The target is an HTH lysR-type domain-containing protein from Pararhodobacter oceanensis.

Target sequence: MNDAQRDYDIARLRTFVAIVKTGDLQAAAEQLKTSHAQVSVRLRSLEDHWGVELFKRTPSGMILTAAGAALLPKARAILAESNPNPIRKRHDPGG

Starting minibinder: SRLRRIFERFVADVRPHHSEAVIRDLRQFFRDNYETSARELRGKSEDERRERFRAALKVLAKAN

In silico complex, binder last:
Amino acid sequence: MNDAQRDYDIARLRTFVAIVKTGDLQAAAEQLKTSHAQVSVRLRSLEDHWGVELFKRTPSGMILTAAGAALLPKARAILAESNPNPIRKRHDPGG
Amino acid sequence: SRLRRIFERFVADVRPHHSEAVIRDLRQFFRDNYETSARELRGKSEDERRERFRAALKVLAKAN
């Protein structure tokens, strides 16, 4: 509804994607330049919002659940629409 | 396959309650994740298999 809620949703989705990319909460925190605790809070907030677990903790790291796999393409699409440079170039200047 | 048959029965059960866009996304999810689902659901009951499809559906319905 307001800009603060929209910005929070984006931060949660960026955190989700960072965990997918890195496979580890601490590595995701380093990539996002935030704390492990903040990454953990954002992940829990997303899981509470969706009512599902998005990752499963394994000895080798964080892996997607079925729900997480369903969310991933949607999260990437939402983040792409939130890109600071939303206007697509018509085509290469040489064309 | 038995997994595909269970999936199609699940889709038939939920389709009346969801938009065509949600159902299209659910079918795409199944196609994109077939090998992973088959591996992770090996030896699982039909109810456990449907529960995983329901978890994916929950996300897809809310995202649309």

The structures and binding effects described here may be plausible, but all are predicted, not measured.

The first candidate carries T36A+A38V+R49I, and the model finds it more likely to bind than the starting design. Binder positions 36 and 38 lie in helix 2 and position 49 in helix 3, and none keeps a steady hold on the target before or after. The contacts therefore don't explain the gain. All three changes carry forward, making this design the incumbent.

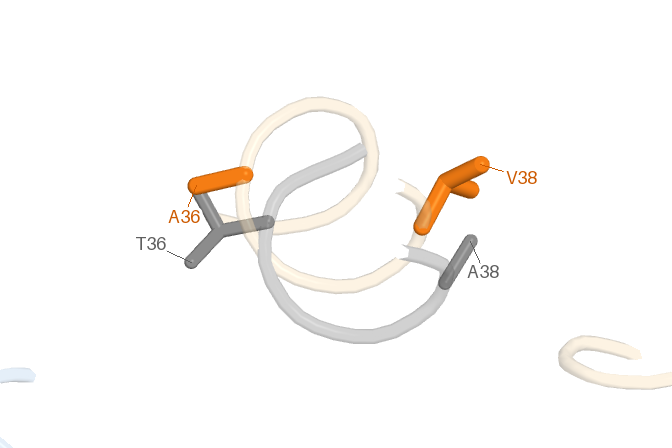
T36A and A38V, with old side chains in gray and new ones in orange; target residues, blue in close-ups, are too far away to appear here. Throughout, dashed lines are the polar contacts of just the one model drawn; the discussion ignores those that don't recur across predictions.

Next comes R52Y, in helix 3, which makes binding more likely by the model. The arginine only grazed the target's A66, whereas the tyrosine rests against it, and a flat ring plausibly covers that small nonpolar patch better than a flexible, charged chain. Elsewhere, the binder's A56 settles against A66 too, and its E40 gains a salt bridge to the target's K56. Y52 joins the incumbent.

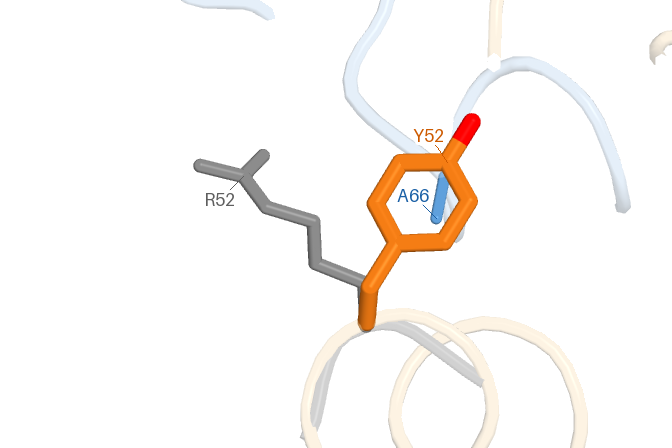
R52Y beside the target's A66.

With A55W+A56I+A63E, all in helix 3, predicted binding becomes far less likely. In the incumbent, A55 brushes the target's V52 and A67, A56 meets its A66, and A63 lies against its W50 and K74. The model cannot place the candidate with confidence. Larger side chains may stop the helix from approaching closely, but no one change can be blamed, and the set is dropped.

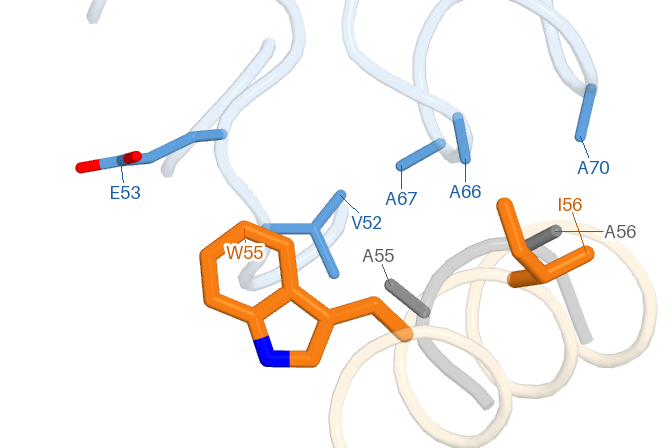
A55W and A56I near the target's V52, E53, A66, A67 and A70.

D13E+F29W+A36T leaves the modelled chance of binding about where it was. Binder positions 13, in helix 1, and 36 make no lasting target contact either way. In helix 2, F29 covers the target's A66, A69 and A70; tryptophan keeps A66 and A70, loses A69 and adds a hydrogen bond to the A66 backbone. This alanine patch seems to accept either aromatic ring. The incumbent stays.

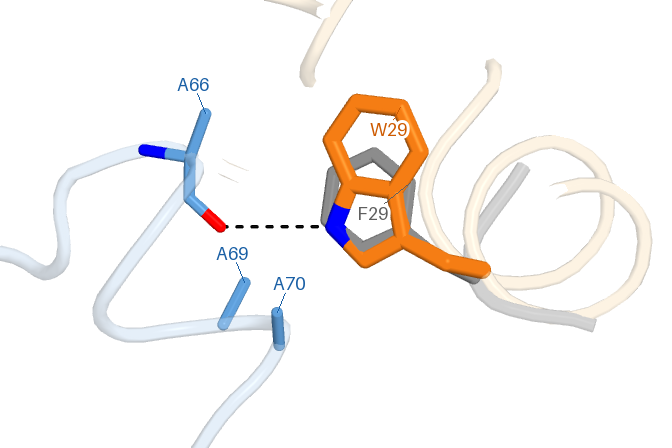
F29W with the target's A66, A69 and A70.

The candidate N33K+A55G+K58R is far less likely to bind, by the model. Binder position 33 in helix 2 still skims the target's A69, and position 55 its V52 and A67. The visible difference is at 58: lysine lies along the target's G51 and V52 and hydrogen bonds to the G51 backbone, while arginine retains only V52. That loss may matter, as may glycine's tendency to loosen a helix. None of these changes is kept.

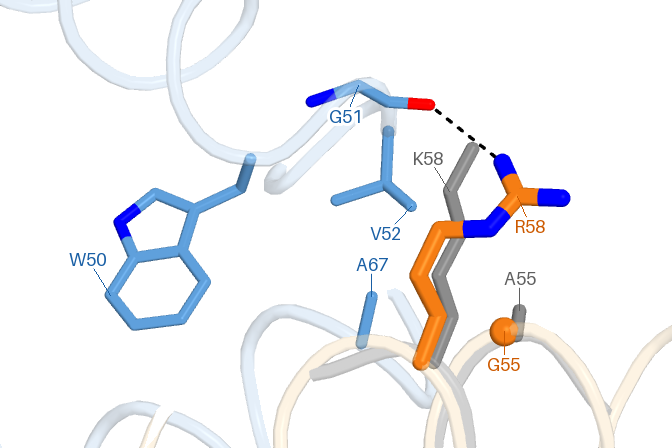
K58R and A55G near the target's W50, G51, V52 and A67.

N64T, at the binder's C-terminal tip, makes no real difference to the predicted likelihood of binding. Threonine turns the asparagine's glancing contact with the target's K74 into a hydrogen bond. Such a bond may be worth little at a mobile chain end, where water competes for both partners. The incumbent keeps N64.

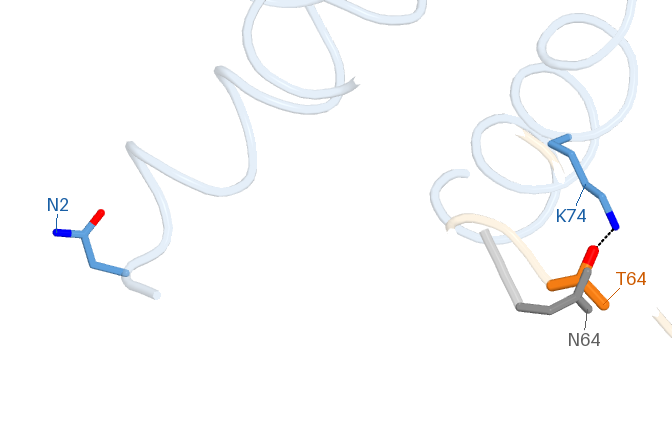
N64T alongside the target's N2 and K74.

For E40P+A56L+K62H, the model judges binding far less likely. The changes replace the binder's salt bridge partner for the target's K56, its small contact with A66, and a lysine that lies against H49 and W50 while hydrogen bonding to the H49 backbone. No reliable arrangement of the complex emerges. Proline cannot form that salt bridge and may distort helix 2, though either helix 3 change could also be responsible. All are discarded.

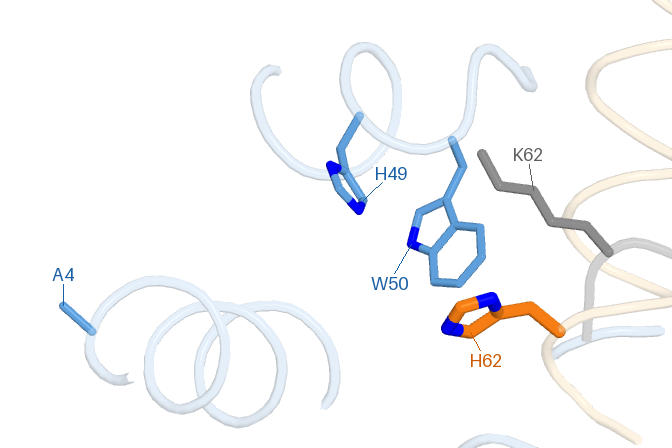
K62H with the target's A4, H49 and W50.

F29R on its own leaves the binder far less likely to bind in the prediction. Phenylalanine spanned the target's A66, A69 and A70, and with arginine the model no longer settles on a way to dock the binder. Those alanines offer methyl groups and nothing to balance a charge, so the patch appears to need a nonpolar cover. F29 stays.

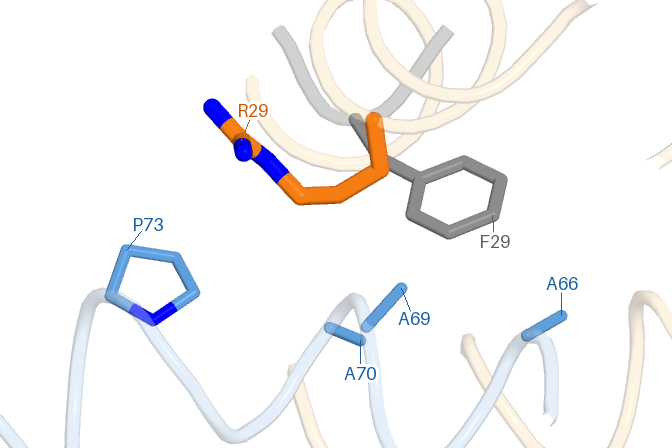
F29R near the target's A66, A69, A70 and P73.

With N64Q, the candidate is about as likely to bind as the incumbent, by the model. Glutamine gives up the binder tip's faint contact with the target's K74, and the neighboring binder residue A63 comes away from the target's W50. Neither loss seems costly, which again suggests a tolerant chain end. The change is not adopted.

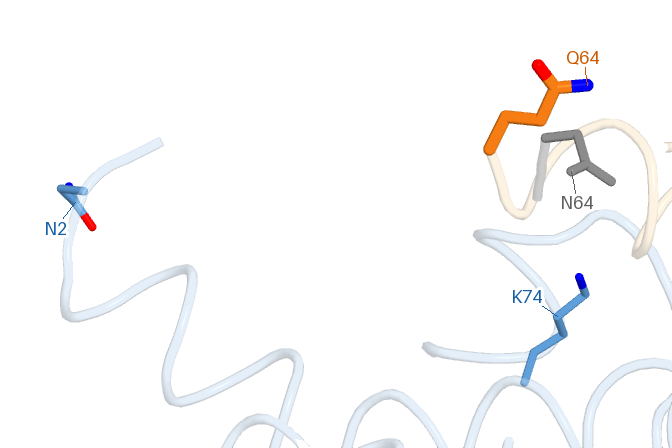
N64Q shown with the target's N2 and K74.

Combining F29V+A55Y+A63M makes modelled binding far less likely. Valine still reaches the target's A66, A69 and A70, tyrosine leans on its V52, and methionine adds L71 to the contacts with W50 and K74. The binder's N33 also closes on the target's A69, and its Y52 bonds to the A66 backbone. However, the binder's K58 leaves the target's V52 and switches its backbone hydrogen bond from G51 to W50, while the binder's K62 loses its bond to H49. The bulkier residues may shift helix 3, so that new contacts come at the expense of better ones. The incumbent holds.

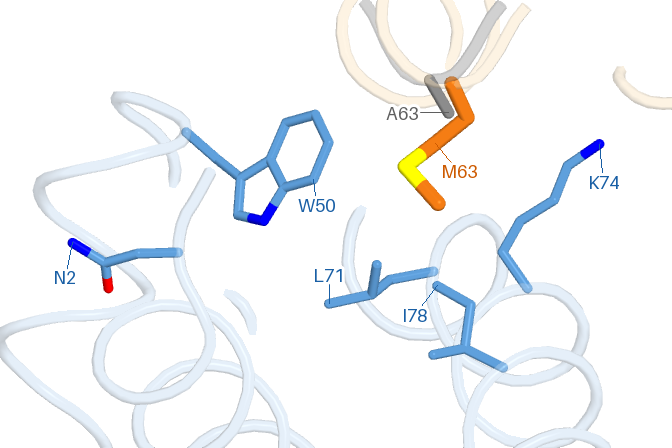
A63M among the target's N2, W50, L71, K74 and I78.

V59I, in helix 3, lowers the predicted likelihood of binding. Valine nestles among the target's W50, A67, A70 and L71, and isoleucine keeps all of these while also reaching V52. The contacts alone don't account for the decline, but this hydrophobic pocket may already be full with valine, leaving little room for another carbon. V59 is retained.

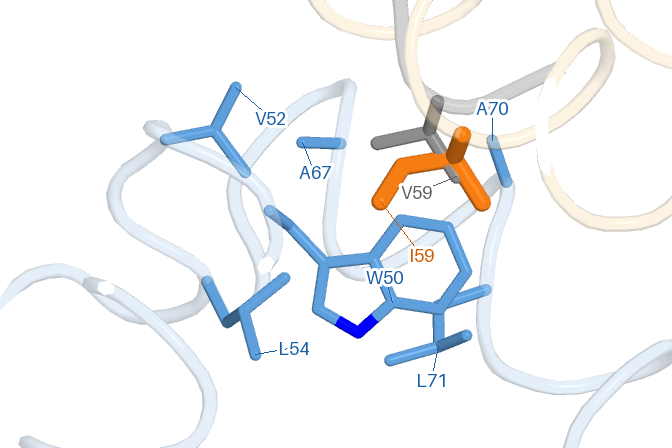
V59I amid the target's W50, V52, L54, A67, A70 and L71.

The model rates Y52V+V59Y+N64H far less likely to bind. This candidate removes the ring that rested on the target's A66, puts a large ring where valine met W50, A67, A70 and L71, and alters the tip near K74. Its position on the target is too uncertain to read new contacts. Crowding at binder position 59 would agree with the isoleucine result, although losing Y52 could contribute too. The incumbent is unchanged.

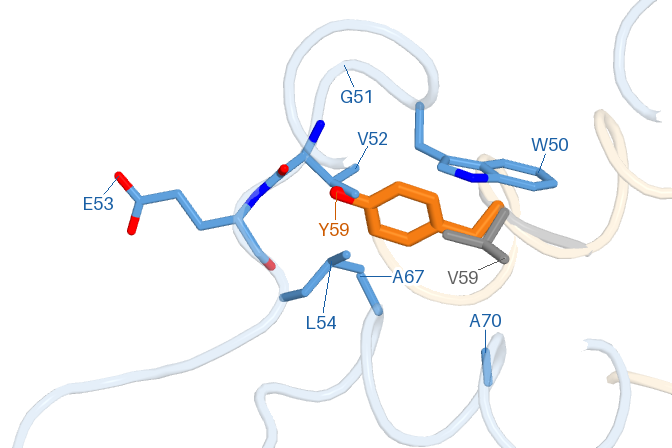
V59Y, laid onto the earlier design's pose, with target residues including W50, V52, A67 and A70.

After E35D, binding is neither more nor less likely to any clear degree, by the model. This helix 2 change shortens the side chain and preserves its negative charge, and neither version engages the target consistently. The incumbent keeps E35.

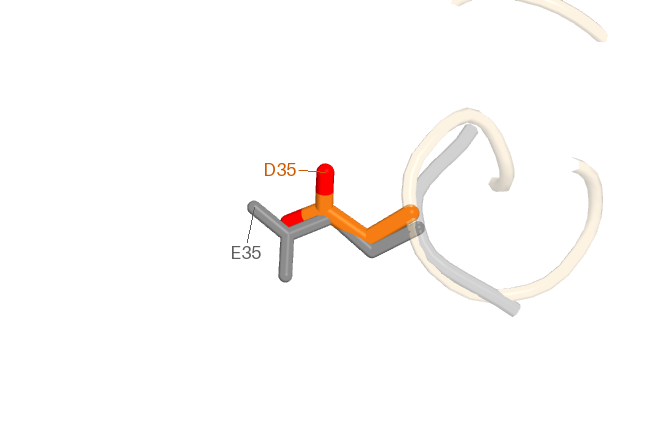
E35D, with no target residue near enough to draw.

E40Q+A63L+N64Q yields a candidate that is predicted to be less likely to bind. Neutral glutamine at binder position 40 trades the salt bridge for fleeting contact with the target's K56 and L64. Leucine at 63 meets the target's W50 and K74 just as alanine did, and the binder's Q64 lets go of K74. Since N64Q alone was harmless, suspicion falls on the lost charge pair, the added bulk at 63, or both. None is carried forward.

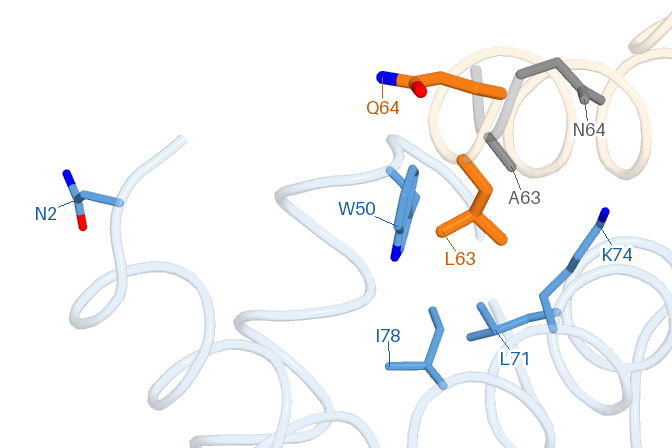
A63L and N64Q near the target's N2, W50, L71, K74 and I78.

The single change A55V makes binding less likely in the model. Alanine sat lightly by the target's V52 and A67, while valine presses on A67 alone. A branched side chain may be awkward in this gap, and valine also favors helices less than alanine does. A55 remains.

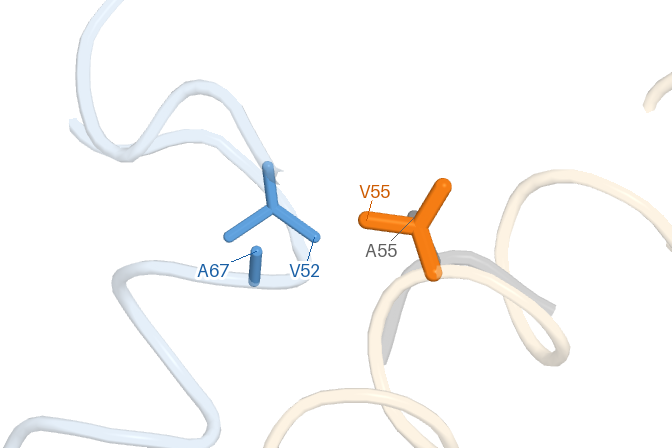
A55V beside the target's V52 and A67.

With F29L+V59M+K62P, the computed chance of binding falls sharply. The original residues covered the target's alanine patch, filled the pocket beside its W50 and bonded to its H49 backbone; for the candidate, the model finds no convincing placement. Proline probably disturbs the end of helix 3, and it cannot supply lysine's hydrogen bond, but its effect can't be separated from the other two. The set is rejected.

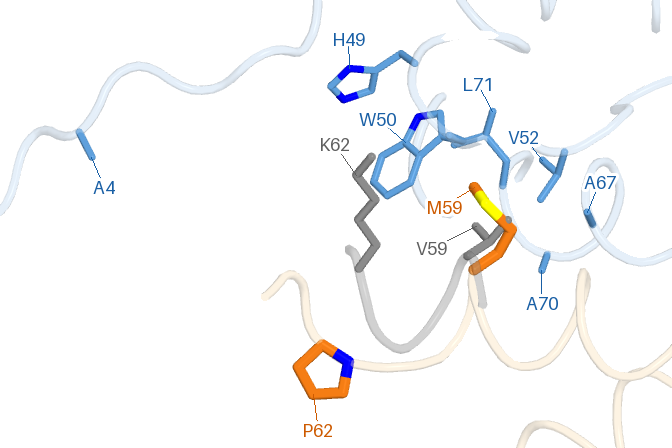
V59M and K62P with target residues including H49, W50, A67, A70 and L71.

The best design overall carries T36A+A38V+R49I+R52Y. By the model, it is far more likely to bind than the starting design, and its interface is predicted with confidence.

Final sequence: SRLRRIFERFVADVRPHHSEAVIRDLRQFFRDNYEASVRELRGKSEDEIREYFRAALKVLAKAN

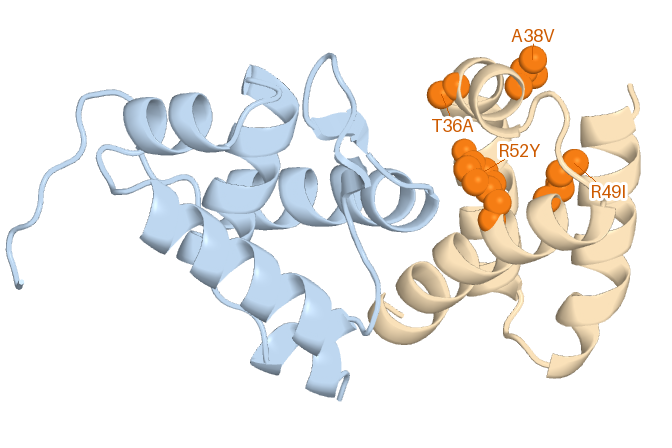
The whole final complex, with the target in pale blue, the binder in pale orange and side chains that differ from the start as orange spheres.

For this target, the predictions favor a close nonpolar fit. An aromatic ring at binder position 29, phenylalanine or tryptophan, suits the alanine patch around the target's A66 and A70, and tyrosine at binder position 52 adds to the cover of A66. Valine at 59 suits the pocket lined by the target's W50, A67, A70 and L71, with the binder's L60 alongside on A70. Alanine is preferred at binder position 55, and probably at 56 and 63, though those two were changed only in combinations.

Polar contacts surround this core. The binder's K58 and K62 hydrogen bond to the target's backbone at G51 and H49, and its D25 and E40 pair with the target's K74 and K56. These look worth keeping, although none was tested alone, while binder positions 35 and 64 tolerate conservative swaps. The predictions argue against arginine on the alanine patch, anything larger than valine at 59 and, more tentatively, extra bulk at the contacting alanines of helix 3 or proline and glycine within the binding helices.